Interviewer: The target is a heavy-metal-associated domain-containing protein from an unclassified Campylobacter.

Target sequence: MRKILLLSLVCGALFAQREIEIQVGKIHCNLCAASIKFALQKCEGVISVEAKEGEKKAVVIAEDSADTNAMIEALKNAKYEKAKILSIKQK

Starting nanobody sequence: DVQLVESGGGLVQPGGSLRLSCAASGRTSSILVMGWFRQAPGKEREFIGAIQWSDGDTYYALSEYGRFTISRDNSKNTLYLQMNSLRPEDTAVYYCAALASDDDDDAEPKKYWGQGTLVTVSS

Predicted starting complex, target first:
């Protein structure tokens, strides 16, 4: 039980990943989506970035250690000045 | 403002190659991302891919398995599209686009388009 329960909890922790939703404003075109992907994908610990024309947020899969403040700063440097974390969920 | 001028289009046989160019002028220091689109007759405009201007990193929307390559020459403010193994279905008007920062720090980046260059792939 203790080892099995720990493995169940550790399986969640062993994946050590978070799903982070970030407000970026309406993504008006695929070129805008690419710009958001470029900014976020360069952040250490980021595994994948989804940004899609017509949506208002980007979805980031990242290691638990990834710095969400760095993600916001990267988006601001790409001129998404109003970027804001909407949610963080353990994967 | 940013102005974009495409060139290099023309008639090519199936299996051939073309290299398209897009020369940027104006406020080129404000360019963040450039990319290529195409529009075949009777179809919606299709995104091909983009390049981050600062470092040359690329992203492709199409599953082309390496037929198309995007590159740039930062010293000439020029974007390129190398197209190999061309097929009749690649016939389209090809458009260059740029995403550039605005003078107003609060404004979203602005998108600029070239007028397009026609590529015809036919025997």

Designer: All structures here are predicted, and every verdict on binding is computed from them rather than measured.

Interviewer: With residues numbered sequentially along each chain, the first candidate is p.Asp105Ser, in the binder's CDR3 loop. What happens?

Designer: Predicted binding is essentially unchanged. Asp105 only grazes target Glu81, and serine makes no lasting contact, so there seems little to lose here. The starting design remains the running best.

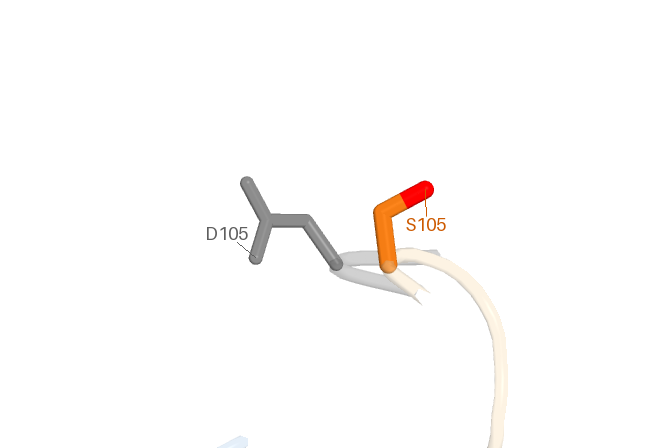
The p.Asp105Ser edit, with the old side chain gray and the new one orange; target residues, blue in close-ups, are too distant to be drawn here. These views use one predicted model apiece and draw its polar contacts as dashes; only those that persist from model to model count as bonds in the text.

Interviewer: What about p.Tyr59Asp, in CDR2?

Designer: It is predicted to stabilize the complex and becomes the running best. Tyrosine hydrogen-bonds to target Lys37 and rests against both Lys37 and Phe38. Aspartate keeps the Phe38 contact and forms a salt bridge with Lys37, although binder Ala50 loses its contact with Phe38. A compact polar group may suit this spot beside the lysine better than a bulky ring.

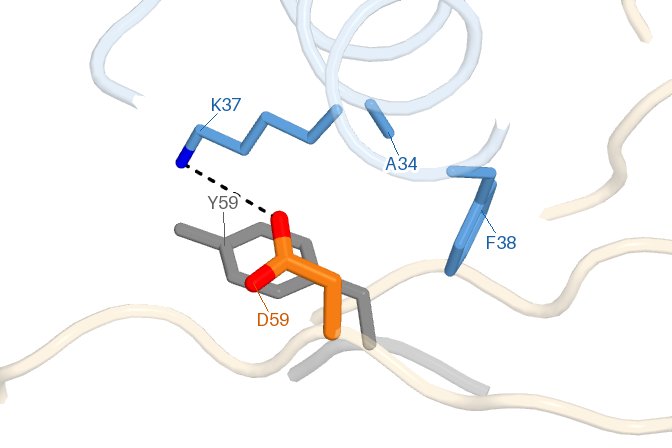
The p.Tyr59Asp edit with target Ala34, Lys37 and Phe38.

Interviewer: How does p.Ile51Glu, also in CDR2, fare?

Designer: It is a far poorer predicted binder and is dropped. Either side chain only brushes target Phe38, and binder Val33 gains a contact with target Leu31, so the contacts don't explain the loss. Isoleucine here usually faces a nanobody's core, where a charge could unsettle the loop.

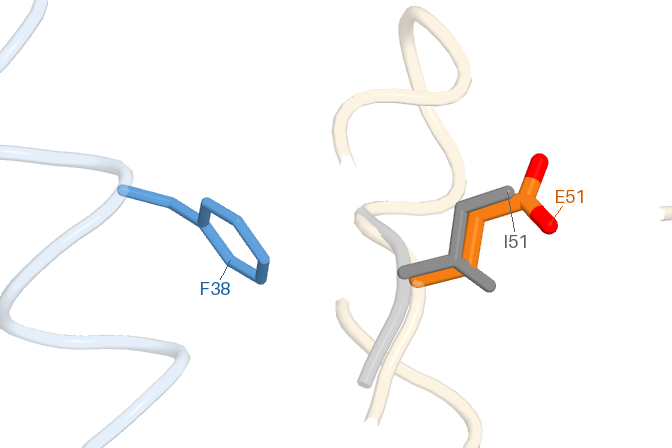
The p.Ile51Glu edit with target Phe38.

Interviewer: And p.Gln52Asp, one position along?

Designer: The calculation favors it, and it joins Asp59 in the running best. Glutamine lies against target Phe38. Aspartate does too, while adding a salt bridge to target Lys42, and binder Ala50 regains its contact with Phe38. The benefit could come from the shorter side chain fitting better beside the ring, so the charge is not necessarily responsible.

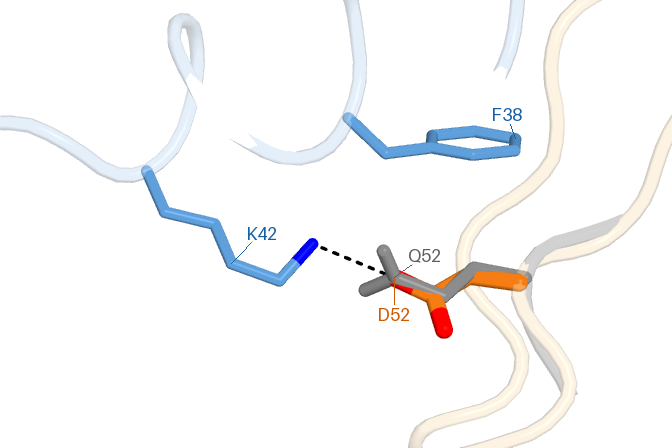
The p.Gln52Asp edit with target Phe38 and Lys42.

Interviewer: What does p.Ile51Gln do?

Designer: It is expected to reduce affinity, so Ile51 stays. Glutamine, like isoleucine, hardly reaches target Phe38, and binder Ala50 loses touch with that ring. Since both a neutral and a charged polar replacement are disfavored, I infer that a hydrophobic residue here supports the shape of CDR2.

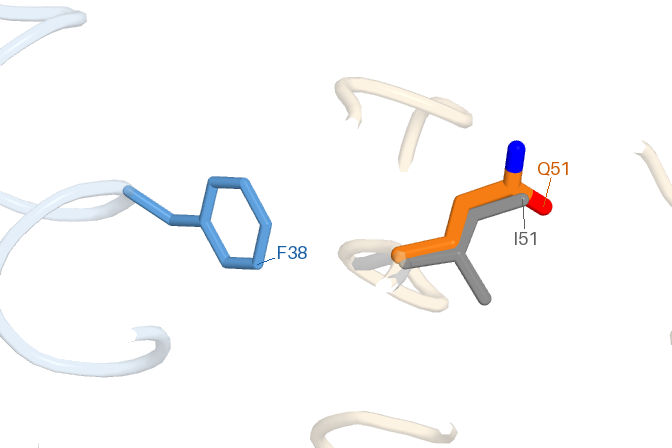
The p.Ile51Gln edit with target Phe38.

Interviewer: What comes of p.Asp55Glu+p.Leu99Phe, in CDR2 and CDR3?

Designer: The pair is computed to be unfavorable and is not kept. Asp55 forms a salt bridge with target Lys42, whereas the longer glutamate only skims it despite having the same charge. Phe99 retains leucine's contacts with target Leu31 and Cys32 and adds Ser35. The lost bridge or crowding by the ring could be responsible, but the two cannot be separated.

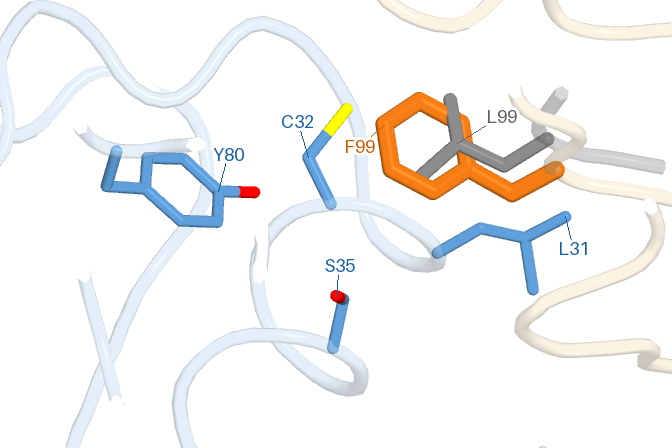
The p.Leu99Phe edit with target Leu31, Cys32, Ser35 and Tyr80.

Interviewer: And p.Ala50Phe+p.Leu99Trp, in the same two loops?

Designer: This candidate is predicted to destabilize the complex greatly, and both edits are discarded. Ala50 touches target Phe38, while phenylalanine also reaches Asn30, Leu31 and Ala34. Trp99 adds target Cys29 to the contacts with Leu31 and Cys32, and binder Val33 picks up target Ala34. More contact need not mean a better fit: one or both rings may be too large for the space against the target helix.

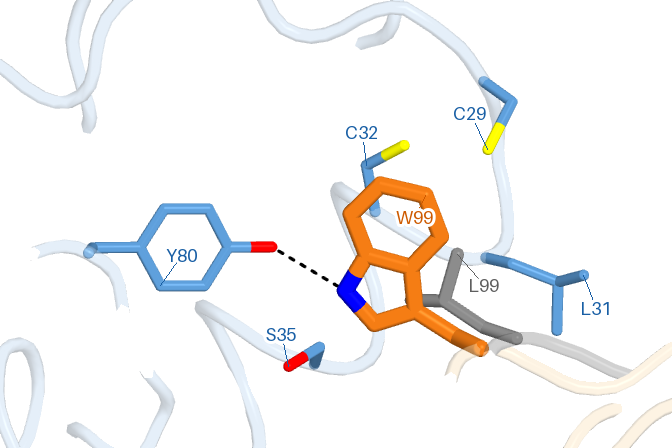
The p.Leu99Trp edit with target Cys29, Leu31, Cys32, Ser35 and Tyr80.

Interviewer: How about p.Ser101Ala+p.Lys111Val, both in CDR3?

Designer: Together they are expected to enhance affinity, and both enter the running best. Ala101 sits against target Lys79 as serine does. Lys111 lies against target Cys29, whereas valine only grazes Cys29 and Cys32, so the contacts offer no clear explanation. Removing polar groups may lower the cost of shedding water at the interface, but neither edit can take the credit alone.

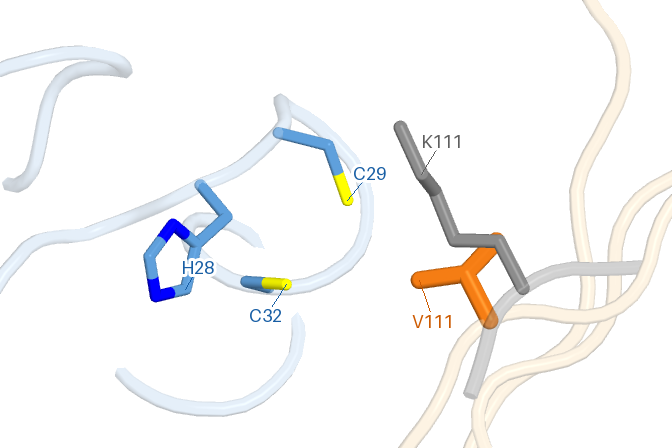
The p.Lys111Val edit with target His28, Cys29 and Cys32.

Interviewer: What happens with p.Asp106Arg, in CDR3?

Designer: The calculation is indifferent, and the running best stands. Neither residue holds a steady contact with the target, which probably explains why even a charge reversal matters so little.

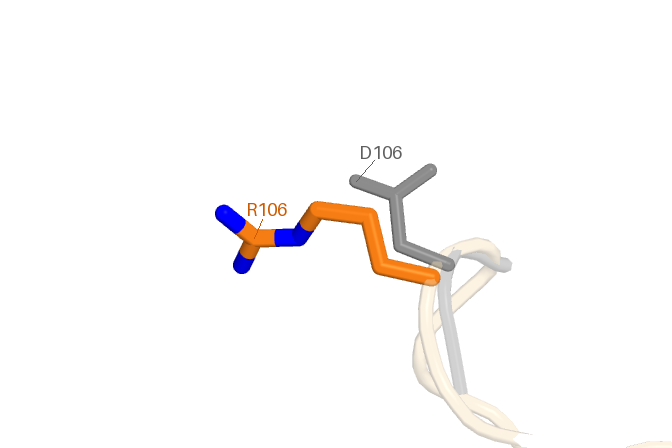
The p.Asp106Arg edit, with no target residue near enough to draw.

Interviewer: And p.Glu108Asp, further along that loop?

Designer: Expected affinity stays about level, so Glu108 remains. Glutamate hydrogen-bonds to target His28, which the shorter aspartate scarcely reaches. That bond appears to contribute little, perhaps because water can replace it.

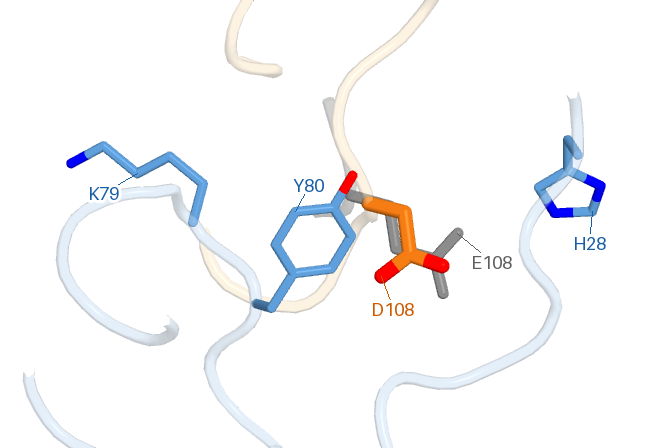
The p.Glu108Asp edit with target His28, Lys79 and Tyr80.

Interviewer: Back in CDR2, what does p.Asp52Asn do?

Designer: It gives a comparable predicted binder, and Asp52 is retained. Asparagine keeps the contact with target Phe38 but lacks the salt bridge to Lys42. Since it is nearly aspartate's size without the charge, the earlier gain over glutamine probably owes more to side-chain length than to the bridge.

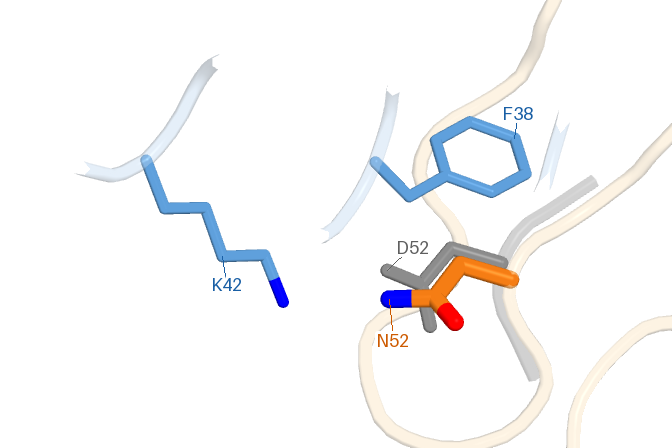
The p.Asp52Asn edit with target Phe38 and Lys42.

Interviewer: How does p.Ala50Leu turn out?

Designer: The calculation strongly disfavors it, so alanine stays. Leucine reaches target Leu31 and Ala34 as well as Phe38, but the surrounding contacts shift. Binder Val33 loses target Ser35 and Phe38, and binder Phe47 trades target Asn30 for Ala34. In CDR3, Asp106 and Glu108 now meet target Lys82 and Tyr80, respectively. This suggests that bulk at position 50 pushes the helix out of its seat, which also fits the candidate containing Phe50.

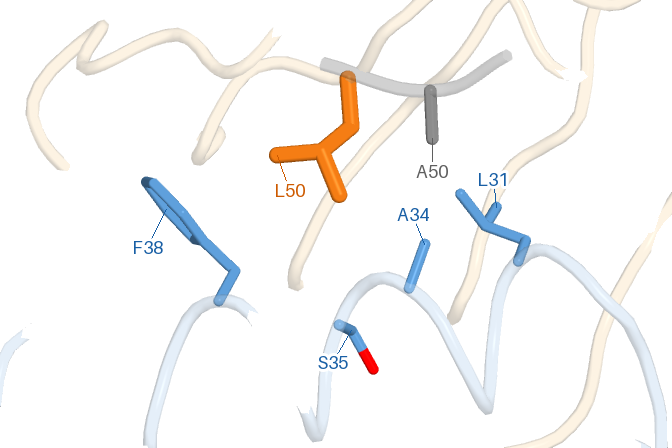
The p.Ala50Leu edit with target Leu31, Ala34, Ser35 and Phe38.

Interviewer: What about p.Met34Ile+p.Val111Glu, in CDR1 and CDR3?

Designer: That is a poorer predicted binder, and neither edit is carried forward. Binder position 34 only brushes target Leu31 either way. Glu111 meets target Cys29 more fully than valine does, but binder Ala101 loses target Lys79, and binder Glu108 loses its hydrogen bond to target His28. A charge at 111 may disturb CDR3, though the branched Ile34 could instead be altering the nanobody's core.

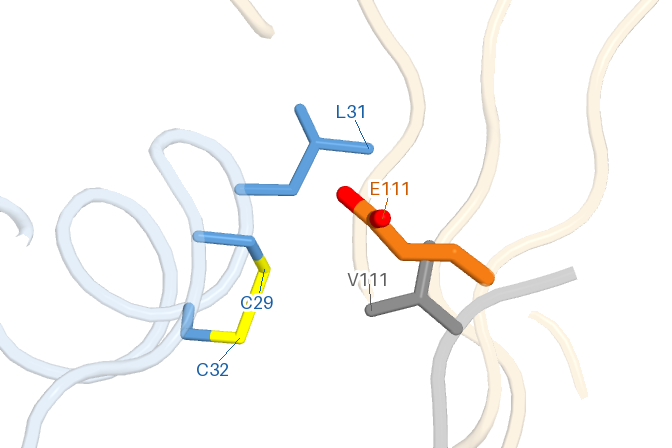
The p.Val111Glu edit with target Cys29, Leu31 and Cys32.

Interviewer: And p.Val111Leu?

Designer: It is computed to be roughly neutral, leaving valine in place. Leucine settles against target Cys29 and Leu31, where valine only skims Cys29 and Cys32. Either aliphatic side chain seems acceptable beside this nonpolar patch, and closer contact brings no evident reward.

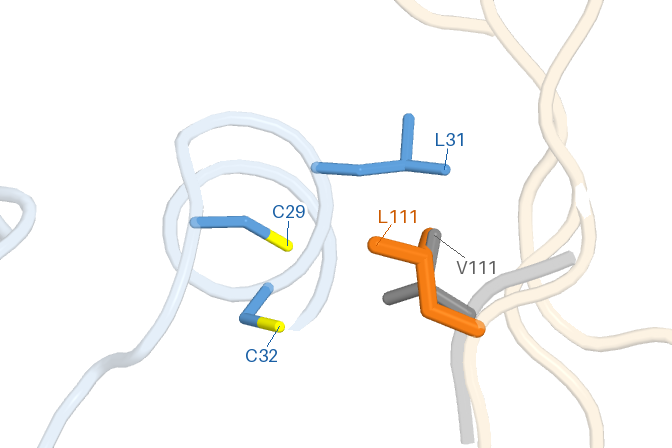
The p.Val111Leu edit with target Cys29, Leu31 and Cys32.

Interviewer: What is the result of p.Asp105His?

Designer: Predicted stability hardly moves, and the edit is not adopted. Histidine, like aspartate, makes only glancing contact with target Glu81. Taken with the serine result, this suggests a tolerant position at the rim of the interface.

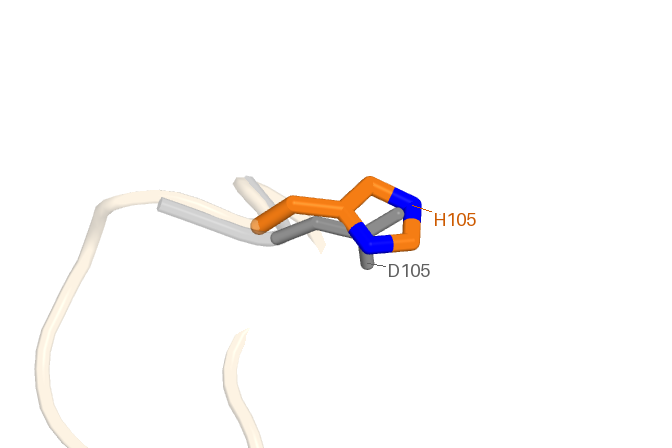
The p.Asp105His edit, with no target residue close enough to show.

Interviewer: How does p.Glu108Arg fare?

Designer: The calculation has no real preference, so Glu108 stays. The hydrogen bond to target His28 gives way to one with the backbone of target Lys26, and binder Val111 gains contact with target Cys29. Position 108 apparently accommodates either charge.

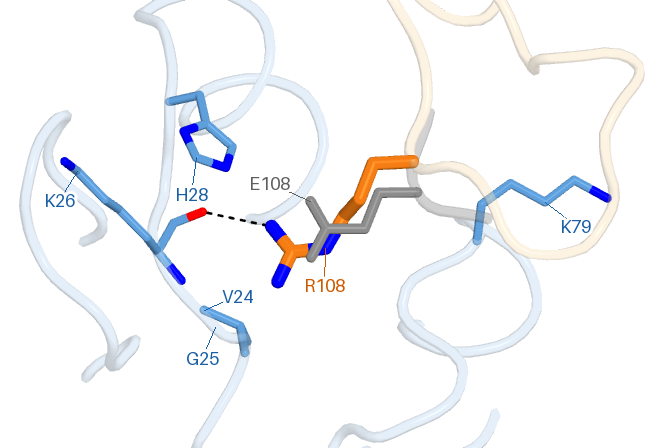
The p.Glu108Arg edit with target Val24, Gly25, Lys26, His28 and Lys79.

Interviewer: And p.Pro109Asp, beside it in CDR3?

Designer: No appreciable change in affinity is expected, and proline remains. Its ring rests against target Lys79, while aspartate forms a salt bridge with that lysine. Meanwhile, binder Ala101 loses its Lys79 contact and binder Glu108 its bond to target His28. These changes may cancel, or an exposed bridge may simply be worth little.

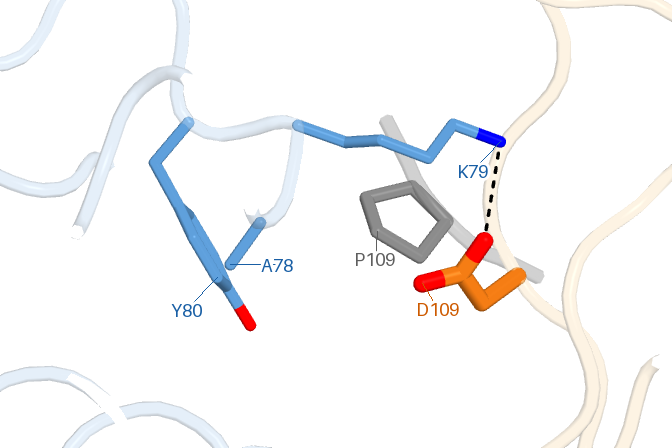
The p.Pro109Asp edit with target Ala78, Lys79 and Tyr80.

Interviewer: What does p.Leu99Ile+p.Asp105Gly do?

Designer: It about matches the running best in predicted binding and is not taken up. Isoleucine preserves leucine's contacts with target Leu31 and Cys32, while glycine gives up the faint contact with target Glu81. Binder Leu32, Phe47 and Ala107 gain contacts with target Ala78, Leu31 and Lys82, respectively. An aliphatic residue of leucine's size seems sufficient at 99.

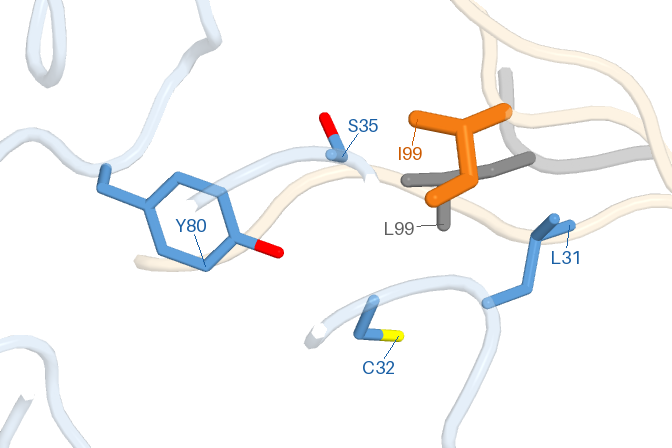
The p.Leu99Ile edit with target Leu31, Cys32, Ser35 and Tyr80.

Interviewer: How about p.Asp59Asn+p.Ala98Phe, in CDR2 and CDR3?

Designer: The computed effect is negligible, so the running best is unchanged. Asn59 keeps the contact with target Phe38 but loses the salt bridge to Lys37, and either residue at 98 scarcely meets target Leu31. Binder Glu108 swaps its bond to target His28 for contact with Tyr80, and binder Val111 gains target Cys29. The Lys37 bridge therefore looks dispensable, unless Phe98 compensates for it.

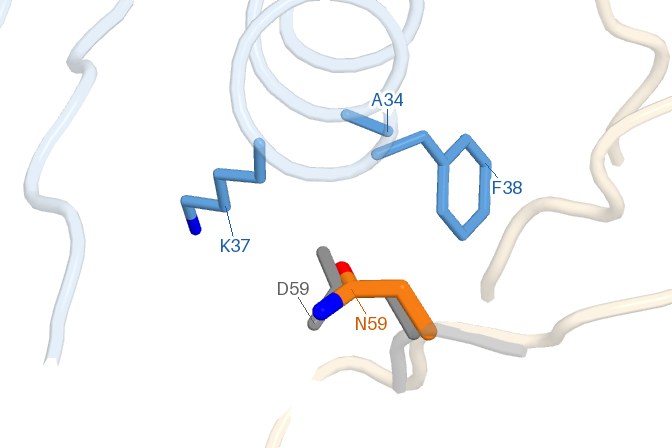
The p.Asp59Asn edit with target Ala34, Lys37 and Phe38.

Interviewer: Which design is best overall?

Designer: The one carrying p.Gln52Asp+p.Tyr59Asp+p.Ser101Ala+p.Lys111Val. It is a far better predicted binder than the start, and its interface is modelled with confidence.

Its sequence is: DVQLVESGGGLVQPGGSLRLSCAASGRTSSILVMGWFRQAPGKEREFIGAIDWSDGDTDYALSEYGRFTISRDNSKNTLYLQMNSLRPEDTAVYYCAALAADDDDDAEPKVYWGQGTLVTVSS

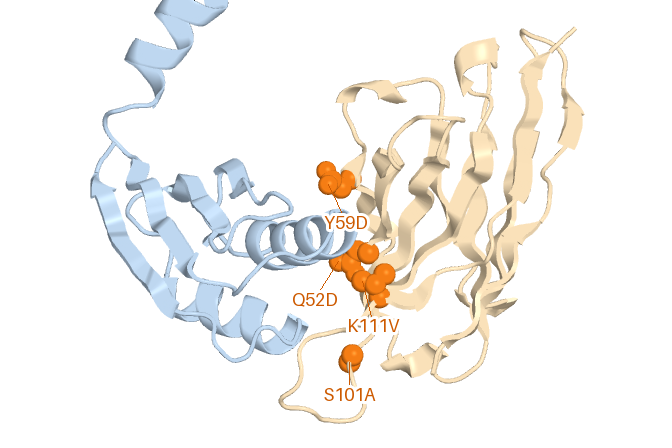
The whole final complex, with the target pale blue, the binder pale orange and the side chains that differ from the start as orange spheres.

Interviewer: What does this target want from a binder?

Designer: The predictions favor a close, uncrowded fit against the target helix bearing Leu31 and Phe38. Binder Val33 touches both, framework Phe37 and Phe47 meet target Asn30, and binder Ala50, Asp52, Asp57 and Asp59 gather around Phe38. Short polar side chains are favored at 52 and 59. Aspartates there pair with target Lys42 and Lys37, although asparagine does about as well at 52, and possibly at 59. Binder Asp55 also bridges to Lys42 and seems worth keeping.

In CDR3, the predictions support leucine or isoleucine at 99, against target Leu31 and Cys32. They also favor alanine at 101, against target Lys79, combined with valine or leucine at 111. The edits at 105, 106, 108 and 109 make little computed difference.

The clearest things to avoid are bulk at binder position 50 and a polar replacement for Ile51. Aromatic residues at 99 and glutamate at 55 or 111 are also suspect, though that evidence comes only from paired edits. Overall, the predictions favor side chains of a suitable size over those that merely add contacts.